# Designing a minibinder for an archaeal MarR-type protein

The target was an HTH marR-type domain-containing protein from Archaea.

Target sequence: MLEAVIGILGRSVFPEDKLRDMVTKYKKNPEQYVRGYNLCDGEHAVIDIAKEIGVAGPTLSPILTDWKDRGIIYEVTKTGGKFYRKLYKLEEKHREQSNEDKVPKPTPTSESALAEQPEKTPSIDN

Starting binder sequence: SPPLIKFDFELDENNNVTKLDIKIGPEAKVSKKFVRRNAKDIYKIVKDSSKVPGTEVKVVFPGTGEVLIITIDKNGKATAVVKPAGS

The predicted pose of the binder on its target:
């Protein structure tokens, strides 16, 4: 329930394209920070997130503070300190980009085939 | 600068939300239509996903001066009200 309510409001105030821009703006490696954002699950400390995405802690810490100040993460108080949680998960780009660009489904000639050979054309002349 | 959204919440031992207090910052441009749309969406989520008695969800929209309050009674029935802040 909590994540769903926050996700609805987060998407309303920060649509996905805006949220992604705020997370990745001015970053040399934007996908690292998308991963970092998604690791804000209330269970990872700043230093742990930094290690997992491959950035220095002093680089990440002010970034997370900025995200909190803008309202795109929130603080969760737990035993052992404070942690951050995202509004909702951003879609991560696949490293192994398969070419799943299949024949476009919206323009299959098969859909038009229903009209191709109606037996209603009386002139099968032959 | 102040955050655009602020959250306060309480969880029980099973991570069920028992209280959720959300304040949208005054710099977020919200309208009464925005408030009503979000109220309907949030009410549906609470109604469909949580039956924890005594649960309270409160969302403050300072830009319009409105407050959404959703409560779940002892029978798991959810009710929602949108009212002016600062009654």

All structures and outcomes described here were predicted by computation, not measured.

## The binder's helix and sheet

The first variant, Ile45→Phe, was disfavored by the calculation. In the binder's helix, Ile45 had rested against Ala4, Val5 and Ile8 of a target helix. With phenylalanine there, the complex could not be modelled reliably, so a poor fit of the larger ring was only a possible explanation.

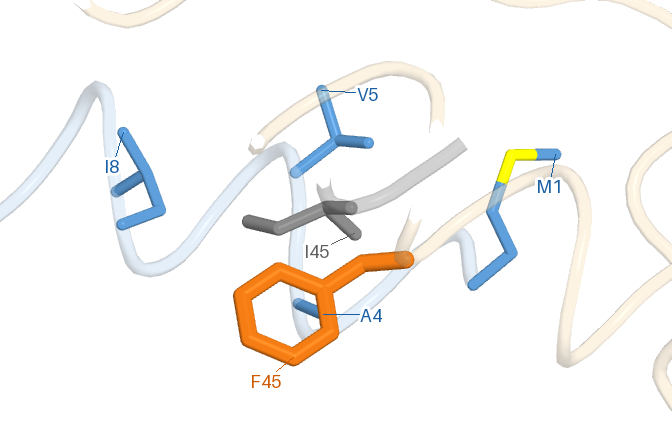
Ile45→Phe is overlaid on the earlier pose near target Met1, Ala4, Val5 and Ile8, with the old side chain gray, the new one orange and target residues blue. The close-ups each come from a single predicted structure, whose polar contacts are dashed; a bond that most other predictions lack is treated as absent in the text.

Leu20→Phe, also made in the starting design, was predicted to weaken binding. Leu20 projected from the binder's second strand toward target Leu2 and Val5. The variant had no dependable placement on the target, perhaps because a rigid ring fitted these aliphatic neighbors less well than leucine did.

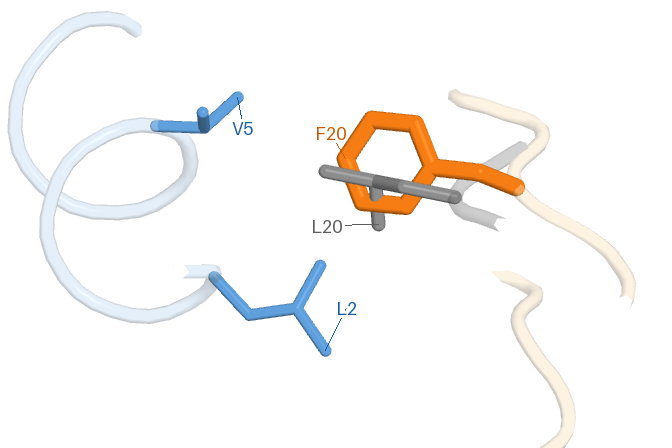
Leu20→Phe is shown with target Leu2 and Val5.

The calculation favored Leu11→Tyr/Val30→Ile/Phe34→Glu/Asn38→Leu, which became the running best. On the first strand, Leu11 had lacked a consistent partner, whereas tyrosine lay against target Thr77 and hydrogen-bonded to it. Ile30, in a loop, grazed target Ser12 and Val13, which valine had not consistently reached.

In the helix, Glu34 replaced the phenylalanine's packing against target Ser12 with a hydrogen bond. Position 38 made the opposite exchange: asparagine had touched target Leu9 and hydrogen-bonded to Ser12, while leucine covered Ile8, Leu9 and Ser12. This plausibly gave the serine a polar partner and its hydrophobic neighbors a nonpolar one. Elsewhere, binder Ala28 met target Val13 and binder Phe61 met Leu9, while binder Val17 and Leu20 lost Met1 and Val5, respectively. No single change could be credited with the gain.

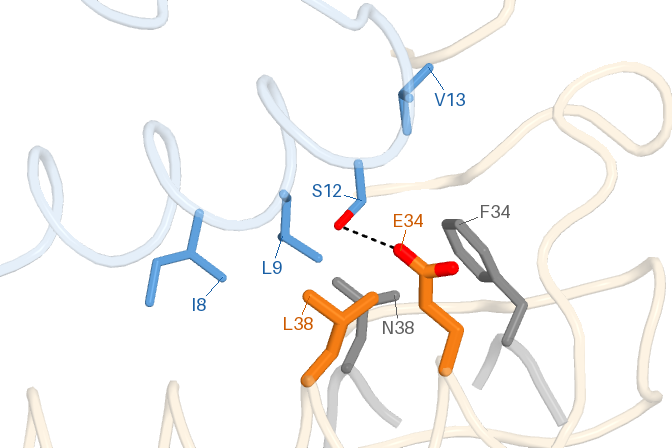
Asn38→Leu and Phe34→Glu are shown with target Ile8, Leu9, Ser12 and Val13.

Weaker binding was predicted for Phe9→Val/Leu20→Phe/Ile45→Met/Ile72→Trp. Phe9, on the first strand, had contacted target Ile6 and Tyr74, but valine only brushed Tyr74. Phe20 kept the leucine's contact with target Ile6 and exchanged Leu2 for Tyr74. Met45 met target Ala4 and Ile8 as isoleucine had, and Trp72, on the fourth strand, lost a marginal contact with target Met1. Removing the ring at position 9 may have been costly, although this variant did not isolate that effect.

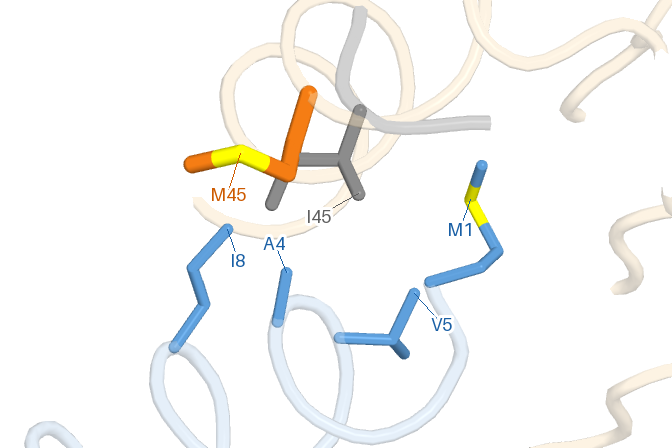
Ile45→Met is shown with target Met1, Ala4, Val5 and Ile8.

Phe7→Leu/Ile42→Leu/Ile45→Phe/Phe61→Tyr was strongly disfavored. Phe7, on the first strand, had lain against target Ile6, Tyr74 and Leu87. In the binder's helix, Ile42 had met target Val5 and Leu9, and Ile45 had met Ala4 and Ile8; Phe61, on the third strand, had also touched Leu9. No credible complex emerged. The replacements were all fairly conservative, which suggested that shape mattered here as well as hydrophobicity.

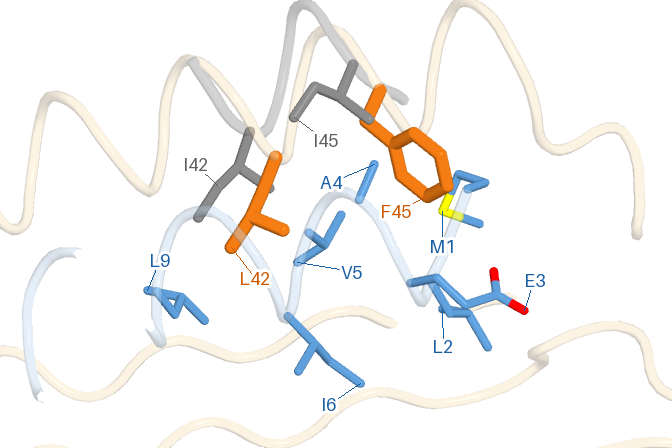
Ile45→Phe and Ile42→Leu are overlaid on the earlier pose beside target Met1 through Ile6 and Leu9.

## The edges of the interface

Pro3→Ala left predicted binding essentially unchanged and was not kept. Both residues, in the binder's N-terminal loop, leaned against target Arg70, so that contact apparently did not require the proline ring.

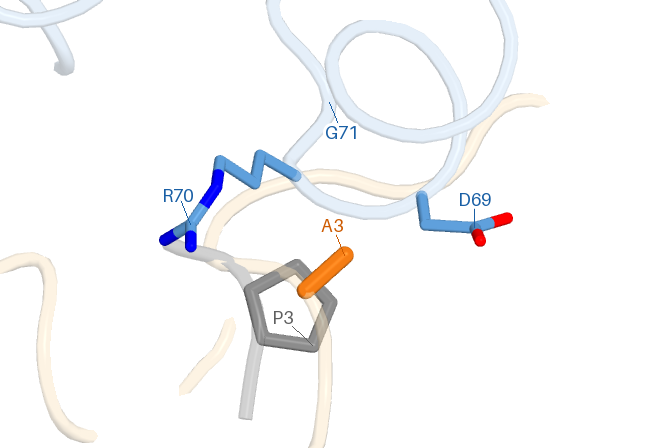
Pro3→Ala is shown with target Asp69, Arg70 and Gly71.

Ile45→Phe, now made alone in the running best, was predicted to strengthen binding and was carried forward. Isoleucine had touched target Ala4 and Ile8, whereas phenylalanine touched only Ala4. Binder Ile42 picked up Ile8 and binder Ile72 settled against target Met1, while binder Ser49 lost Met1 and Phe61 lost Leu9. These exchanges did not clearly explain the gain. Because the same change had been disfavored in the starting design, its effect appeared to depend on the surrounding sequence.

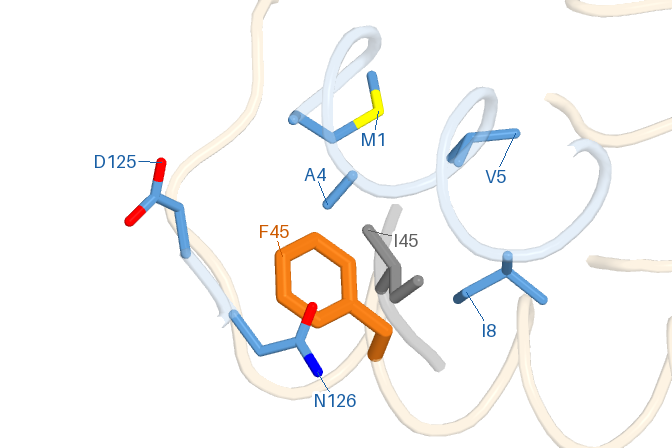
Ile45→Phe is shown with target Met1, Ala4, Val5, Ile8, Asp125 and Asn126.

Tyr11→Val brought a large predicted loss of binding. The tyrosine had reached from the first strand to Thr77 in a target loop, and without it the binder's position became uncertain. Valine probably lacked the reach for this site, where the original leucine had also found no regular partner.

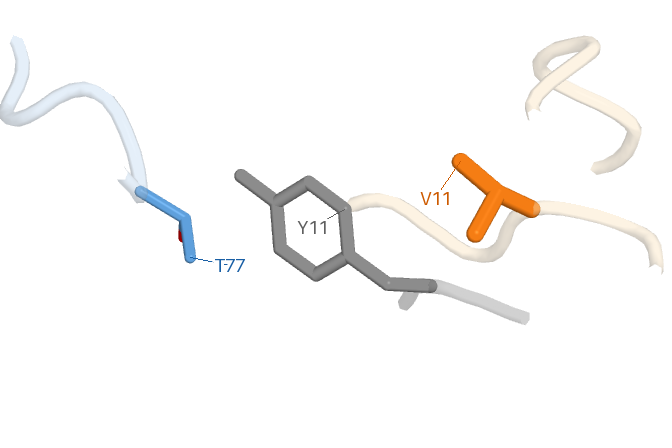
Tyr11→Val is shown with target Thr77.

The calculation strongly disfavored Ile5→Trp/Ala28→Gly/Arg37→Gln/Phe45→Leu. Ile5, on the first strand, had sat against target Phe14 and Gly71, and Ala28, in a loop, against Val13. In the binder's helix, Arg37 had hydrogen-bonded to target Ser12 and Phe45 had covered Ala4. The variant yielded no trustworthy complex. Crowding by tryptophan, loss of the alanine methyl group or shortening of the helix side chains could each have contributed.

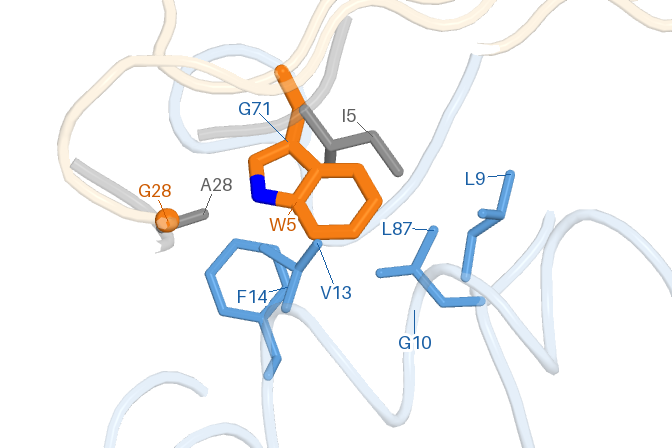
Ile5→Trp and Ala28→Gly are overlaid on the earlier pose near target Leu9, Gly10, Val13, Phe14, Gly71 and Leu87.

## The hydrophobic center

Phe7→Leu/Phe9→Arg/Ile42→Ser/Lys51→Phe was predicted to weaken binding greatly. Phe7 had contacted target Ile6, Tyr74 and Leu87, Phe9 had met Tyr74, and Ile42 had spanned Val5, Ile8 and Leu9. Lys51, in a loop, had no persistent partner on the target. The bound arrangement was left unresolved, but introducing a charge and a small polar group into largely nonpolar sites was a plausible cause, since burying either is costly.

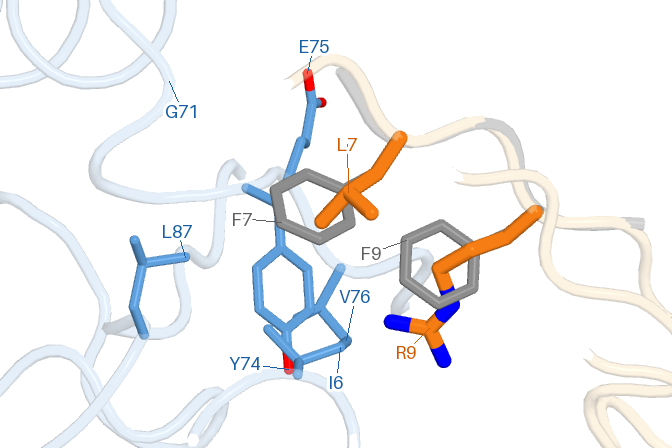
Phe7→Leu and Phe9→Arg are overlaid on the earlier pose near target Ile6, Gly71, Tyr74, Glu75, Val76 and Leu87.

The calculation was indifferent to Val59→Ala, and valine was retained. From the third strand, valine had pressed against target Leu9, which alanine only skimmed. Binder Leu38 and Ile42 had also covered Leu9, perhaps making this contact dispensable.

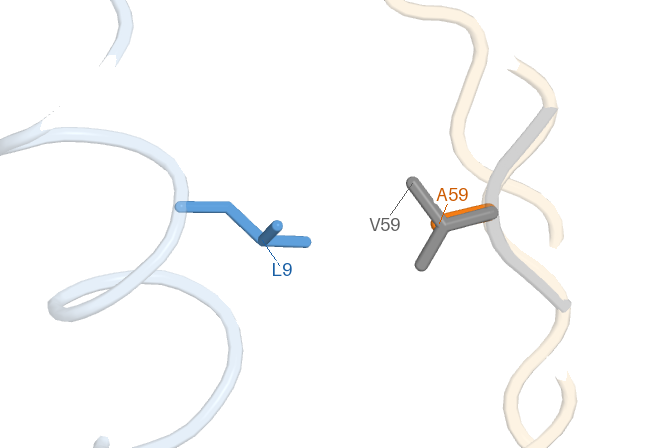
Val59→Ala is shown beside target Leu9, with the old binder overlaid on the new pose.

Leu38→Ser was heavily disfavored. Leucine had bridged target Ile8, Leu9 and Ser12, and the serine variant could not be placed with confidence. A short, polar side chain would probably leave much of that patch uncovered.

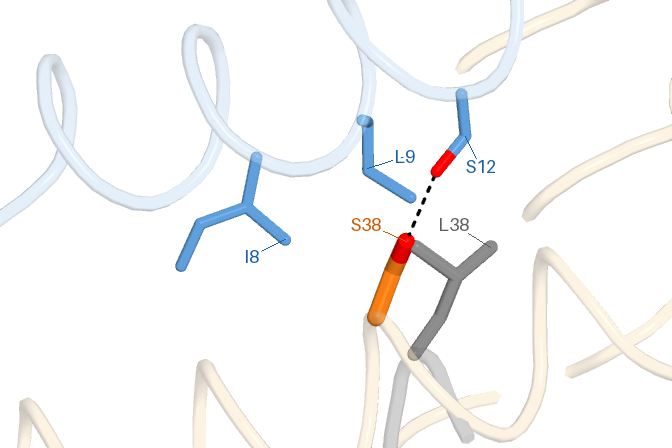
Leu38→Ser is shown with target Ile8, Leu9 and Ser12.

Predicted binding fell sharply with Phe9→Tyr. Phenylalanine had rested against Tyr74 on a target strand, and adding a hydroxyl left no reliable model of the complex. The site may have lacked room or a hydrogen-bond partner for that group. Together with the disfavored variants containing valine and arginine here, this suggested a preference for a wholly nonpolar ring.

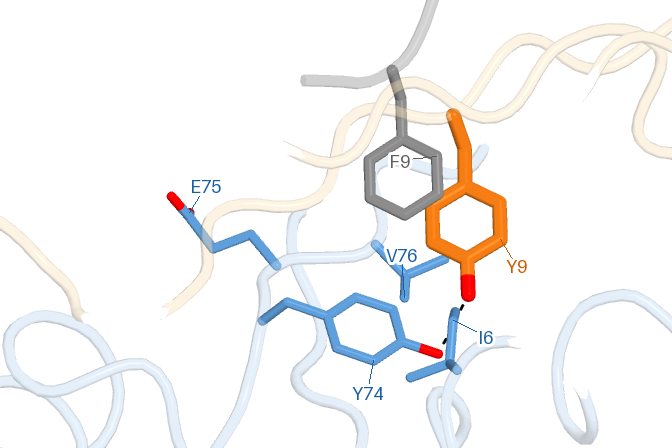
Phe9→Tyr is shown with target Ile6, Tyr74, Glu75 and Val76.

Leu38→Ala was disfavored, though less severely than serine had been. Alanine made only glancing contact with target Ile8, Leu9 and Ser12, and binder Leu4 and Ala28 both lost target Val13. The order of leucine, alanine and serine suggested that this position benefited from both bulk and nonpolar character.

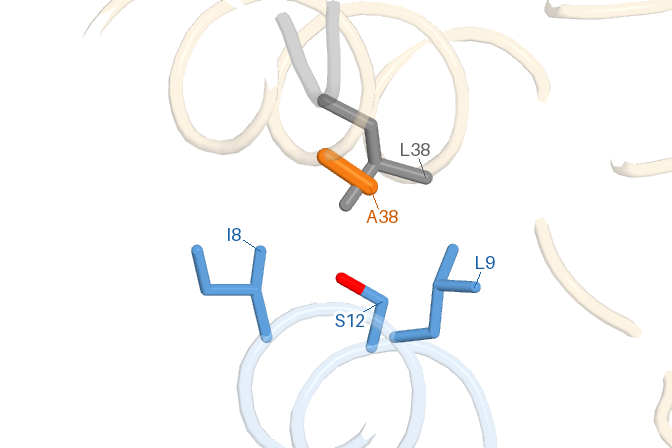
Leu38→Ala is shown with target Ile8, Leu9 and Ser12.

## The binder's loops and the target's N-terminus

Gly25→Ser was favored by the calculation and joined the running best. Neither residue at this loop position made lasting contact with the target, so contacts did not explain the result. Serine may have restrained the loop, since it allows fewer backbone conformations than glycine.

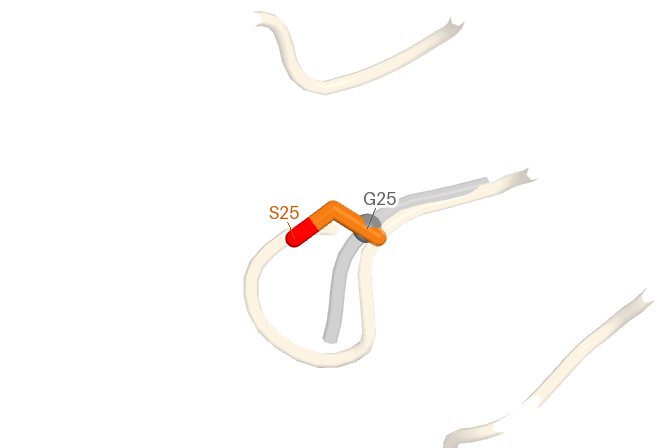
Gly25→Ser is shown, with no target residue close enough to be drawn.

Stronger binding was predicted for Pro3→Ala/Asp41→Glu/Val57→Ile, and all three changes were carried forward. Ala3 preserved the contact with target Arg70. In the helix, Asp41 had scarcely reached target Ile8, whereas the longer glutamate lay against it. On the third strand, Val57 had touched target Met1, while isoleucine met Leu2 and Val5. Pro3→Ala had been neutral alone, so the additional carbon atom at position 41, position 57 or both was the likelier source of the gain.

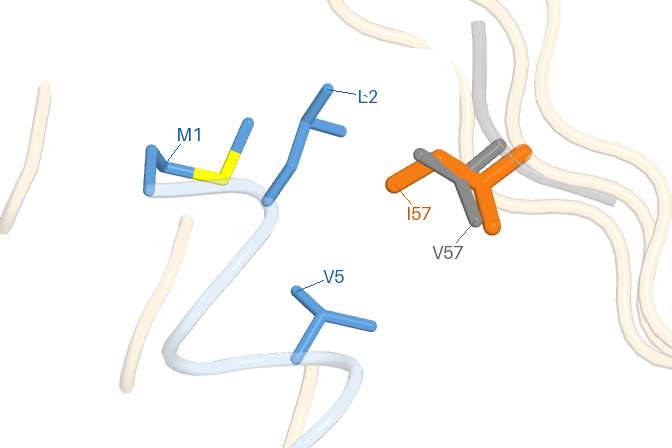
Val57→Ile is shown with target Met1, Leu2 and Val5.

Val17→Met was predicted to weaken binding and was not kept. Both side chains at this loop position contacted target Leu2, and binder Leu20 gained a contact with it too. The contacts did not account for the loss, although holding a flexible methionine in place might have cost more than holding a compact valine.

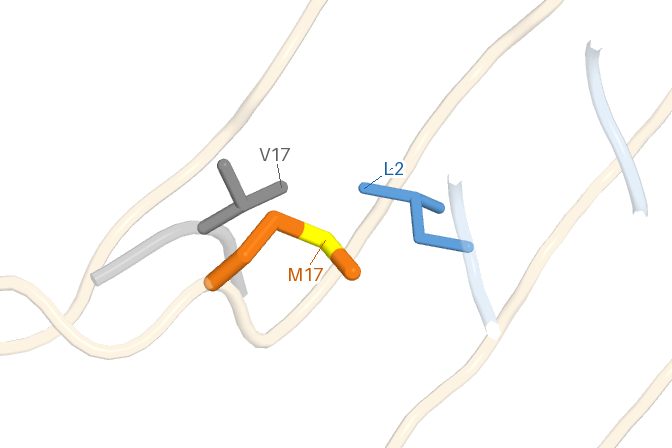
Val17→Met is shown with target Leu2.

## The interface as a whole

The best design overall combined Pro3→Ala/Leu11→Tyr/Gly25→Ser/Val30→Ile/Phe34→Glu/Asn38→Leu/Asp41→Glu/Ile45→Phe/Val57→Ile. The calculation strongly favored it over the starting design and placed its interface with confidence.

Final binder sequence: SPALIKFDFEYDENNNVTKLDIKISPEAKISKKEVRRLAKEIYKFVKDSSKVPGTEIKVVFPGTGEVLIITIDKNGKATAVVKPAGS

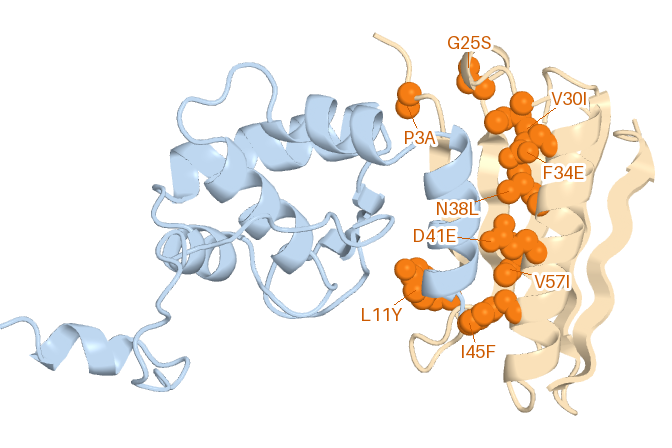
The final complex is shown with the target pale blue, the binder pale orange and side chains that differ from the start as orange spheres.

The predictions favored close-fitting nonpolar coverage of the target's N-terminal helix. Binder Leu38 and Ile42 covered target Ile8 and Leu9, Ile57 met Leu2 and Val5, and Leu20 met Ile6. The bulk of Leu38 had the clearest support, while phenylalanine at binder position 45, over target Ala4, helped only after other changes.

Along the binder's first strand, the favored design presented aromatic rings: Phe7 against target Ile6, Tyr74 and Leu87, Phe9 against Ile6 and Tyr74, and Tyr11 against Thr77. Only variants with several changes tested Phe7 and Ile42, so the need for each was less certain. Polar groups were accommodated where they had partners, with binder Tyr11 hydrogen-bonding to target Thr77 and Glu34 to Ser12. Binder positions 3 and 59 tolerated alanine, and serine was preferred to glycine at 25.

The predictions argued against small side chains at binder positions 11 and 38, a hydroxyl on the ring at 9, methionine at 17 and, in the backgrounds tested, phenylalanine at 20.